The binder covers a mostly helical surface of a bacterial HigA-family antitoxin, where greasy and aromatic side chains lie among charged ones and short loops line the edge.

Target: MKESQSITSGEILLEKFMKPHGLSQYALAKELAVSPMRISEIVRGKRAITADTALRLGIYFGTGPDYWLRIQSECDLRKARLQAGKKIAHKVKPRVVAA

Starting antibody Fv: VH: DVQLKQSGPGLVQPSQSLSITCTVSGFSLTDYDVHWVRQSPGKGLEWLGVILVGGTTKYNAAFISRLTISKDNSKSQVFFKMNSLQANDTGIYYCGRSGPGGRIDYWGQGTSVTVSS VL: DIQMTQTTSSLSASLGDRVTISCRASQDIFYLLNWYQQKPDGTVKLLIYYATNLQSGVPSRFSGSGSGTDYSLTISNLEQEDIATYFCQQGFGDRATFGGGTKLEIK

Predicted starting complex, target first:
Amino acid sequence: MKESQSITSGEILLEKFMKPHGLSQYALAKELAVSPMRISEIVRGKRAITADTALRLGIYFGTGPDYWLRIQSECDLRKARLQAGKKIAHKVKPRVVAA
Amino acid sequence: DVQLKQSGPGLVQPSQSLSITCTVSGFSLTDYDVHWVRQSPGKGLEWLGVILVGGTTKYNAAFISRLTISKDNSKSQVFFKMNSLQANDTGIYYCGRSGPGGRIDYWGQGTSVTVSS
Amino acid sequence: DIQMTQTTSSLSASLGDRVTISCRASQDIFYLLNWYQQKPDGTVKLLIYYATNLQSGVPSRFSGSGSGTDYSLTISNLEQEDIATYFCQQGFGDRATFGGGTKLEIK
């Protein structure tokens, strides 16, 4: 598994939840009642884990949906920082509130 | 209900081999990996290895030269064998079922092993 | 390998107290942090998985928190049965690794 800097939510799903139990993308799609394309795109990092997917994963893996949304949010923020973090920090200044 | 029951000797002489059998019930060895972990007075909990559903094993590098893990899916048994035991191998040895997200969700009762000269 | 550190090896508290046991990973483990209870007789039980999820059958006075590299187990309203050693374990790496343990004594 890749180190923390480049990991996606889909990689965590694949490497830590699917592979250790021999669970294929096709089998997971059937269990979640979603298309195999949705699972494939998530695993490849082409599709975010949305609330609908998080609910299904939360039931199936016993995590609850919050786990998947937190992971997705963390991965999204890390990616945004790598791509545009310095530009954003340069252009956006904290609001200064007078005491 | 998920159980892992361990059997094997508790007292071992130096340079001898340790053999522990972990008999599982409530799940199939074709669906779950099984880990081995030990606890020693000086080192706490130490991961030793895992046997995967397909039968492939992974070992802690410190033990790979003397540790063999195998299983018989039809008998629901996982076998742990470690050779050339020394005093610092004294401890409690556990088998445990792999859970999603890298947890060990069910543990055997432990096998207390004393290596005495 | 990912190193897991529990800096407090021993903790003494009174019945009814709230205690927090800390655990630090050498790298981000993405909430794949588990807590185990080892009773004096050697029995080991999973308490918390995915950093915050309570295992079935575990009293609600146990809770987990944290993110990134820093995680905690909190036991509120301590009871006599909570005398045990508590271990964190990361599930992110290829090998499971454990913290050194925190022994809880009731005084």

Binder residues carry HC (heavy chain) or LC (light chain), and unmarked residues are the target's. Numbering runs sequentially along each chain. Every structure, gain, loss and tie here is a computed estimate, not a measurement. Each variant is built on the working design, the best so far, and compared with it.

Q: HC Asp31, in CDR-H1, only grazes His21. What does HC Asp31Thr do?

A: It ranks about the same, so the working design stays. The threonine finds no lasting contact, and the aspartate's charge probably contributes little here.

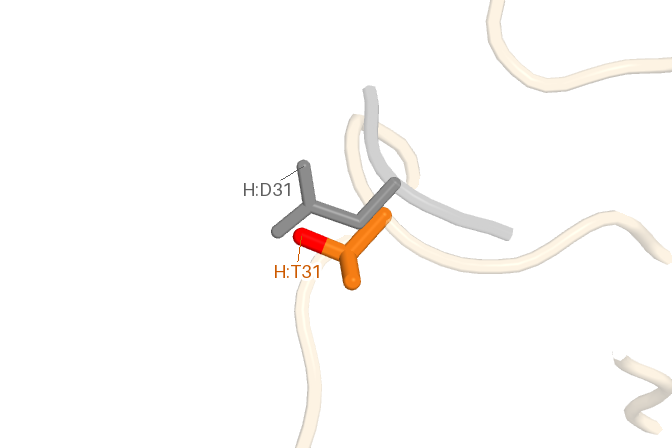
HC Asp31Thr, with the old binder laid onto the new pose and no target residue near enough to draw (old side chains are gray, new ones orange and target residues blue throughout). Each close-up shows one of several predicted models, with close polar atoms joined by dashes; the text counts only contacts that most of the models share.

Q: HC Ser98 brushes His21, while LC Tyr31 lies against Tyr67, Arg70, Ile71 and Glu74. How do HC Ser98Lys and LC Tyr31Ile fare together?

A: The pair ranks worse and is dropped. The complex cannot be modelled reliably. Isoleucine may cover that helix less well than a flat ring, but the lysine could equally be responsible.

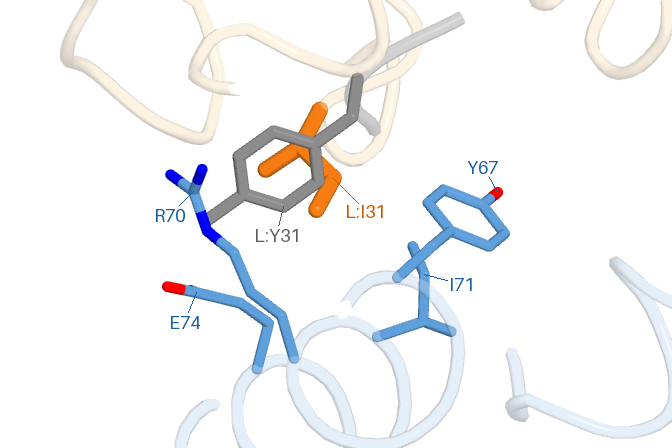
LC Tyr31Ile beside target Tyr67, Arg70, Ile71 and Glu74.

Q: HC Gly102, in CDR-H3, makes glancing contact with Lys16. What comes of HC Gly102Phe?

A: A predicted gain, and this becomes the working design. The ring has no steady partner. Elsewhere, HC Asp33 gains a hydrogen bond to His21 and LC Phe92 leans on Lys16, while HC Gly101 and LC Gly93 lose backbone bonds to Lys16. Replacing a flexible glycine may reshape the loop, though the contacts offer no clear explanation.

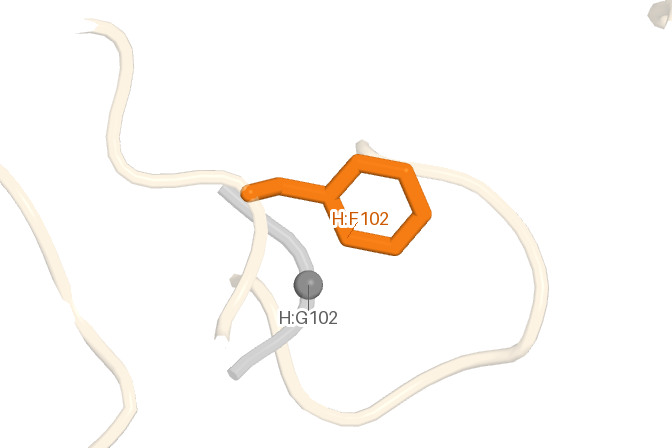
HC Gly102Phe, with no target residue near enough to draw.

Q: HC Lys58 skims Pro20, and LC Phe30 nestles among Ser4, Ile7, Ile12, Ile71 and Arg78. What about HC Lys58Gln with LC Phe30Ala?

A: This variant scores below the working design. The glutamine has no stable contact, and the alanine keeps only the position's backbone bond to Tyr67, although HC Arg103 gains a bond to the Gly62 backbone. Emptying a greasy pocket is the likelier cause.

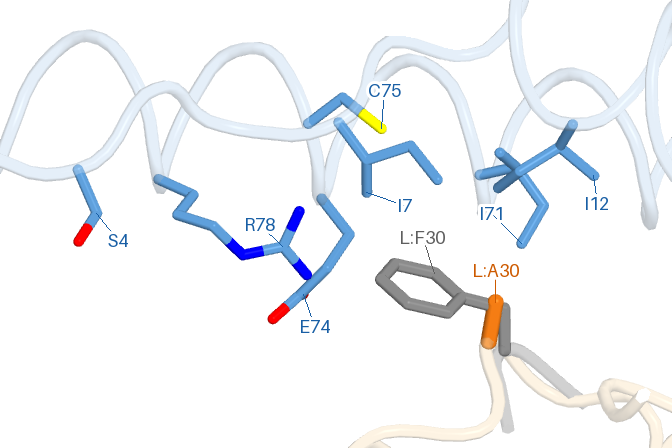
LC Phe30Ala amid target Ile7, Ile12, Ile71 and Arg78.

Q: HC Asp33 hydrogen-bonds to His21, and HC Pro100 rests on Phe17 and Phe61. Where do HC Asp33Gln and HC Pro100Thr land?

A: Roughly level, and neither is kept. The glutamine hardly reaches His21, and the threonine holds Phe17 but not Phe61. A new backbone bond from HC Gly101 to His21 may compensate.

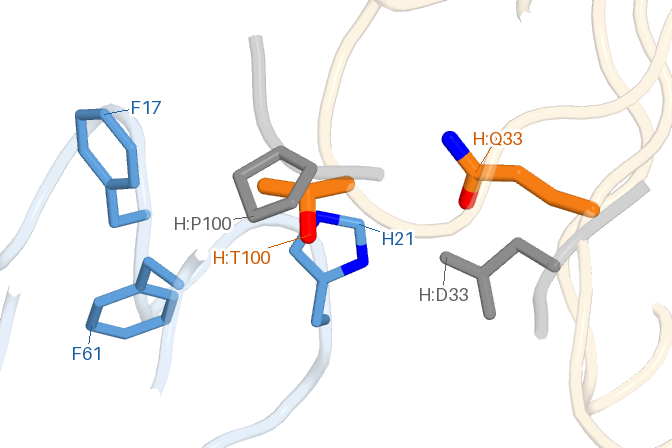
HC Pro100Thr and HC Asp33Gln with target Phe17, His21 and Phe61.

Q: LC Phe92, in CDR-L3, touches Ile7 and Lys16 and bonds to Lys16 through its backbone. How does LC Phe92Met compare?

A: It ties and is set aside. Methionine loses the packing but keeps the backbone bond. LC Gly93 regains its bond to Lys16, and Glu74 now meets both LC Phe30 and the like-charged LC Asp28. The ring seems dispensable.

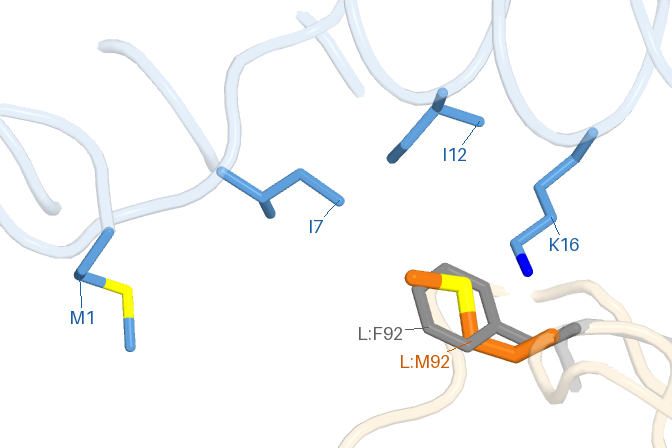
LC Phe92Met near target Met1, Ile7, Ile12 and Lys16.

Q: LC Thr52, in CDR-L2, hydrogen-bonds to Arg70. What happens with LC Thr52Gly?

A: The ranking hardly moves, and the threonine stays. Glycine gives up the bond, which is probably worth little because water can satisfy the arginine instead.

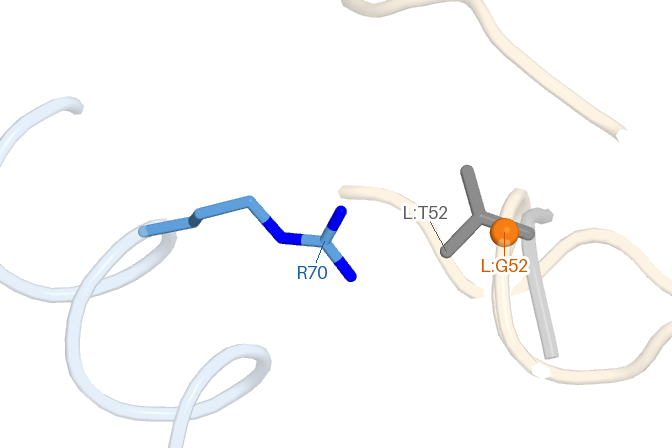
LC Thr52Gly next to target Arg70.

Q: HC Pro100 sits against Phe17 and Phe61, and LC Gly93 lightly touches Lys16. What follows from HC Pro100Ala plus LC Gly93Leu?

A: A large predicted loss, with no dependable model of the complex. Alanine offers the aromatic rings less surface than proline or threonine, and leucine may strain a turn suited to glycine. The two effects cannot be separated.

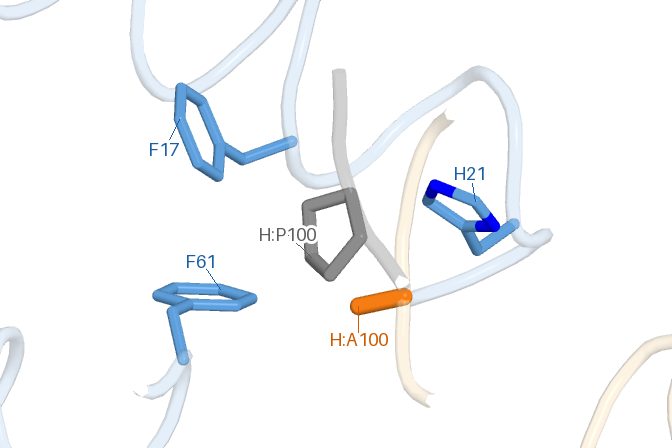
HC Pro100Ala laid onto the earlier design's pose, with target Phe17, His21 and Phe61.

Q: HC Asp33 bonds to His21, and LC Phe30 occupies the pocket around Ile7, Ile12 and Ile71. How do HC Asp33Ile and LC Phe30Trp perform?

A: They score above the working design, and both carry forward. Isoleucine trades the hydrogen bond for packing against His21. Tryptophan loses Ser4 and the backbone bond to Tyr67, but keeps the three isoleucines and Arg78 and adds Glu74 and Cys75. LC Asp28 ends up near Glu74. Burying more nonpolar surface plausibly helps, through either change or both.

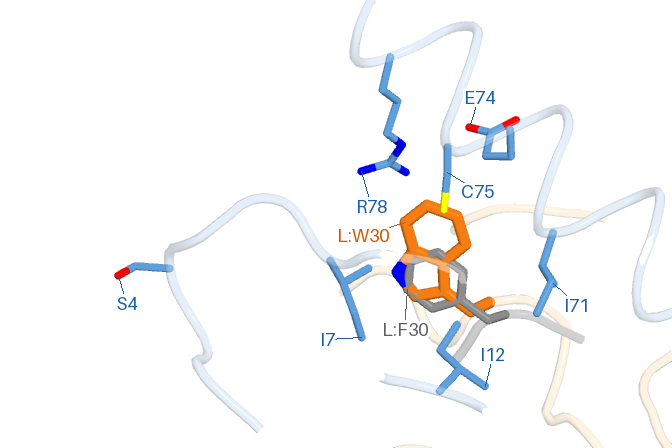
LC Phe30Trp among target Ile7, Ile12, Ile71, Glu74, Cys75 and Arg78.

Q: HC Arg103 just reaches Phe61, while LC Tyr31 covers Tyr67, Arg70 and Ile71. What is the effect of HC Arg103Ser with LC Tyr31Arg?

A: The variant ranks far worse, and its placement on the target is uncertain. Swapping a ring for a positive charge beside Arg70 looks unfavorable, though the serine may share the blame.

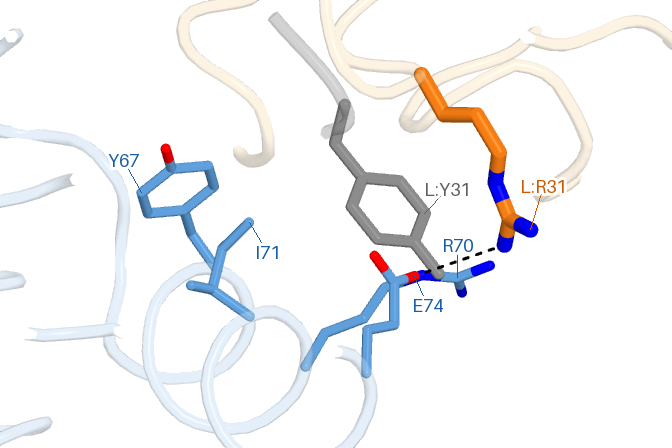
LC Tyr31Arg facing target Tyr67, Arg70, Ile71 and Glu74.

Q: LC Leu32 tucks against Lys16, Phe17 and Tyr67, and the LC Gly93 backbone bonds to Lys16. What do LC Leu32Ala and LC Gly93Leu bring?

A: A predicted loss. The alanine holds no steady contact, and the new leucine only brushes Lys16. HC Asp31 gains a backbone bond to His21, HC Ile33 meets Pro20, and LC Asp94 forms a salt bridge with Lys16, but these apparently cannot replace what is lost.

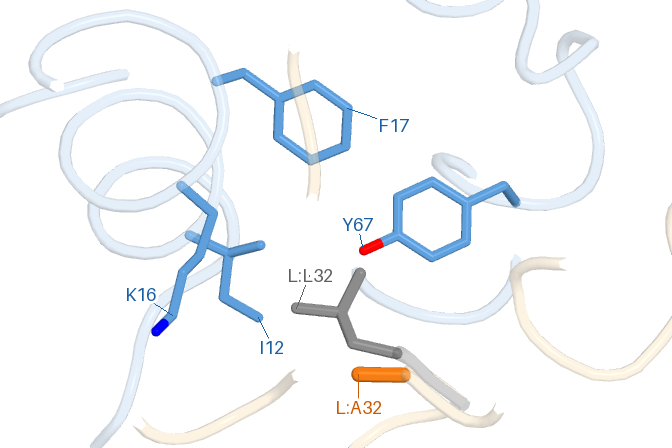
LC Leu32Ala with target Ile12, Lys16, Phe17 and Tyr67.

Q: Starting again from LC Leu32 and its contacts with Lys16, Phe17 and Tyr67, how does LC Leu32Val do?

A: It scores far below the working design. Valine keeps just a trace of contact with Tyr67, even as HC Phe102 picks up Pro20 and LC Phe92 picks up Ile12. Since the alanine variant fared less badly, shortness is probably only part of the story, and branching next to the backbone may also fit poorly.

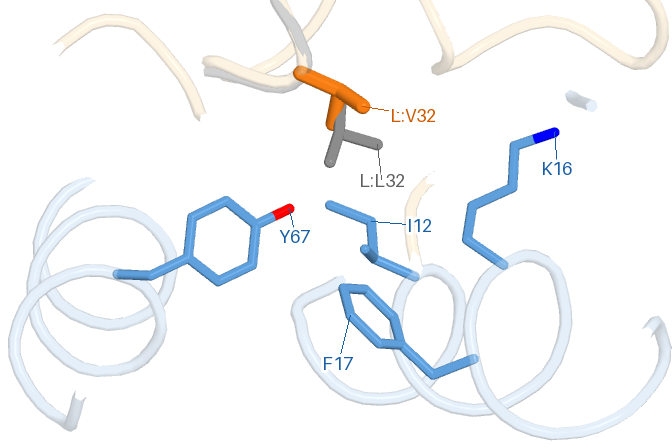
LC Leu32Val with target Ile12, Lys16, Phe17 and Tyr67.

Q: LC Trp30 spans Ile7, Ile12, Ile71, Glu74, Cys75 and Arg78, and LC Leu32 meets Lys16, Phe17 and Tyr67. What of LC Trp30Phe with LC Leu32Met?

A: Together they rank worse. Phenylalanine picks up Ser4 but lets go of Ile71 and Cys75, methionine misses Phe17, and LC Asp28 settles against Arg78. Thinner hydrophobic packing at either site could account for the result.

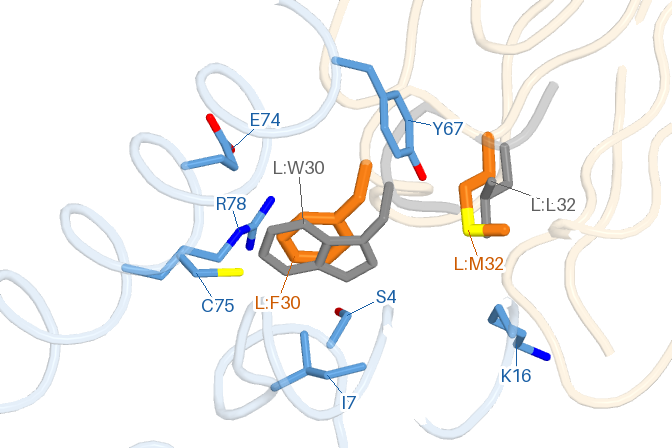
LC Trp30Phe and LC Leu32Met near target Ile7, Lys16, Tyr67, Glu74 and Arg78.

Q: With LC Trp30 in that same pocket and LC Asp94 grazing Lys16, how do LC Trp30Tyr and LC Asp94Phe turn out?

A: They give a predicted loss. Tyrosine keeps Ile7, Ile12 and Cys75 and hydrogen-bonds to Arg78, but loses Ile71 and Glu74. The phenylalanine scarcely meets Lys16, and HC Ile33 gains Pro20. A polar bond may be poor payment for lost packing, although removing the aspartate could matter too.

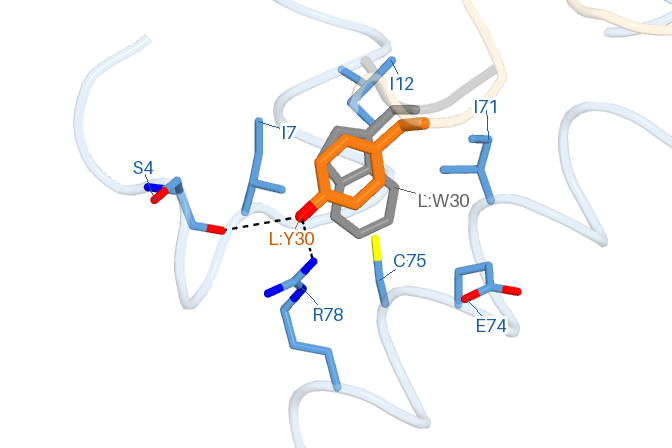
LC Trp30Tyr among target Ile7, Ile12, Ile71, Cys75 and Arg78.

Q: LC Leu32 lies between Lys16, Phe17 and Tyr67. What does LC Leu32Lys do there?

A: The predicted loss is large, and no trustworthy binding arrangement emerges. Lysine would bring a positive charge into an aromatic niche beside Lys16, probably at a steep cost.

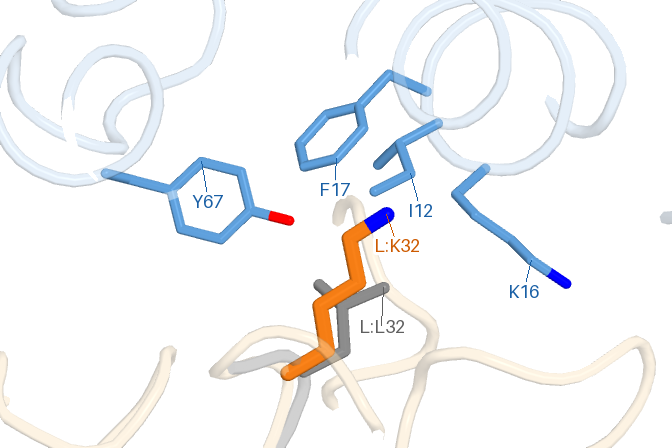
LC Leu32Lys laid onto the earlier design's pose, with target Ile12, Lys16, Phe17 and Tyr67.

Q: LC Tyr50 contacts Phe17 and Thr63, while LC Phe92 touches Met1 and Ile7 and bonds to Lys16 through its backbone. How do LC Tyr50Thr and LC Phe92Leu compare?

A: This variant ranks better and becomes the working design. Threonine lies against Tyr67 instead, and leucine keeps all of the phenylalanine's contacts. HC Ile33 now reaches Pro20, and HC Phe102 reaches Lys16 and Pro20. Slimmer light-chain residues may let the heavy chain settle closer, but neither change is tested alone.

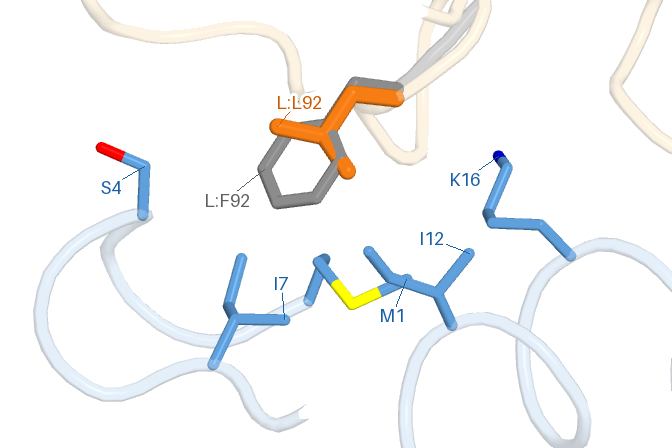
LC Phe92Leu near target Met1, Ile7, Ile12 and Lys16.

Q: HC Gly99, in CDR-H3, bonds to His21 through its backbone. What results from HC Gly99Arg?

A: It scores far below the working design. The binder shifts to a different pose, where the arginine has no steady partner. The original arrangement probably lacks room for so long a side chain.

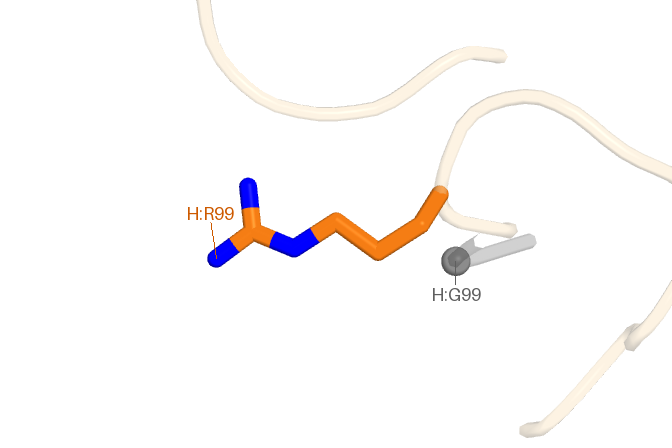
HC Gly99Arg, with the old binder laid onto the new pose and no target residue near enough to draw.

The best design overall carries HC Asp33Ile, HC Gly102Phe, LC Phe30Trp, LC Tyr50Thr and LC Phe92Leu. It ranks far better than the start, and its interface is predicted with moderate confidence.

Final design: VH: DVQLKQSGPGLVQPSQSLSITCTVSGFSLTDYIVHWVRQSPGKGLEWLGVILVGGTTKYNAAFISRLTISKDNSKSQVFFKMNSLQANDTGIYYCGRSGPGFRIDYWGQGTSVTVSS VL: DIQMTQTTSSLSASLGDRVTISCRASQDIWYLLNWYQQKPDGTVKLLIYTATNLQSGVPSRFSGSGSGTDYSLTISNLEQEDIATYFCQQGLGDRATFGGGTKLEIK

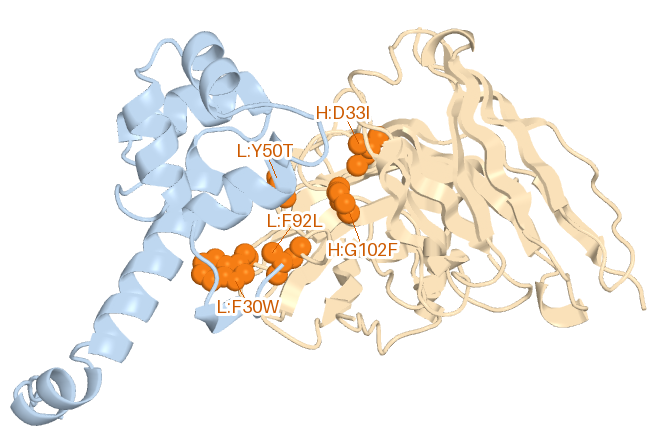
The whole final complex, with the target pale blue, the binder pale orange and side chains that differ from the start as orange spheres.

So what does this target want? The predictions favor an interface carried by CDR-L1: a large aromatic at LC 30, with tryptophan the best-supported choice for the Ile7, Ile12 and Ile71 pocket, tyrosine at LC 31 along the neighboring helix, and leucine at LC 32 against Phe17 and Tyr67. Of these, only LC 32 is changed on its own.

Around Pro20 and His21, they favor nonpolar bulk, with phenylalanine at HC 102 and perhaps isoleucine at HC 33. Glycine at HC 99 and LC 93 preserves backbone bonds to His21 and Lys16, and proline at HC 100 covers Phe17 and Phe61. Smaller residues at LC 50 and LC 92 do well as a pair, while HC 31 and LC 52 appear tolerant.

The predictions argue against shrinking the side chains at LC 30 and LC 32, putting positive charge at LC 32 or probably LC 31, and crowding HC 99.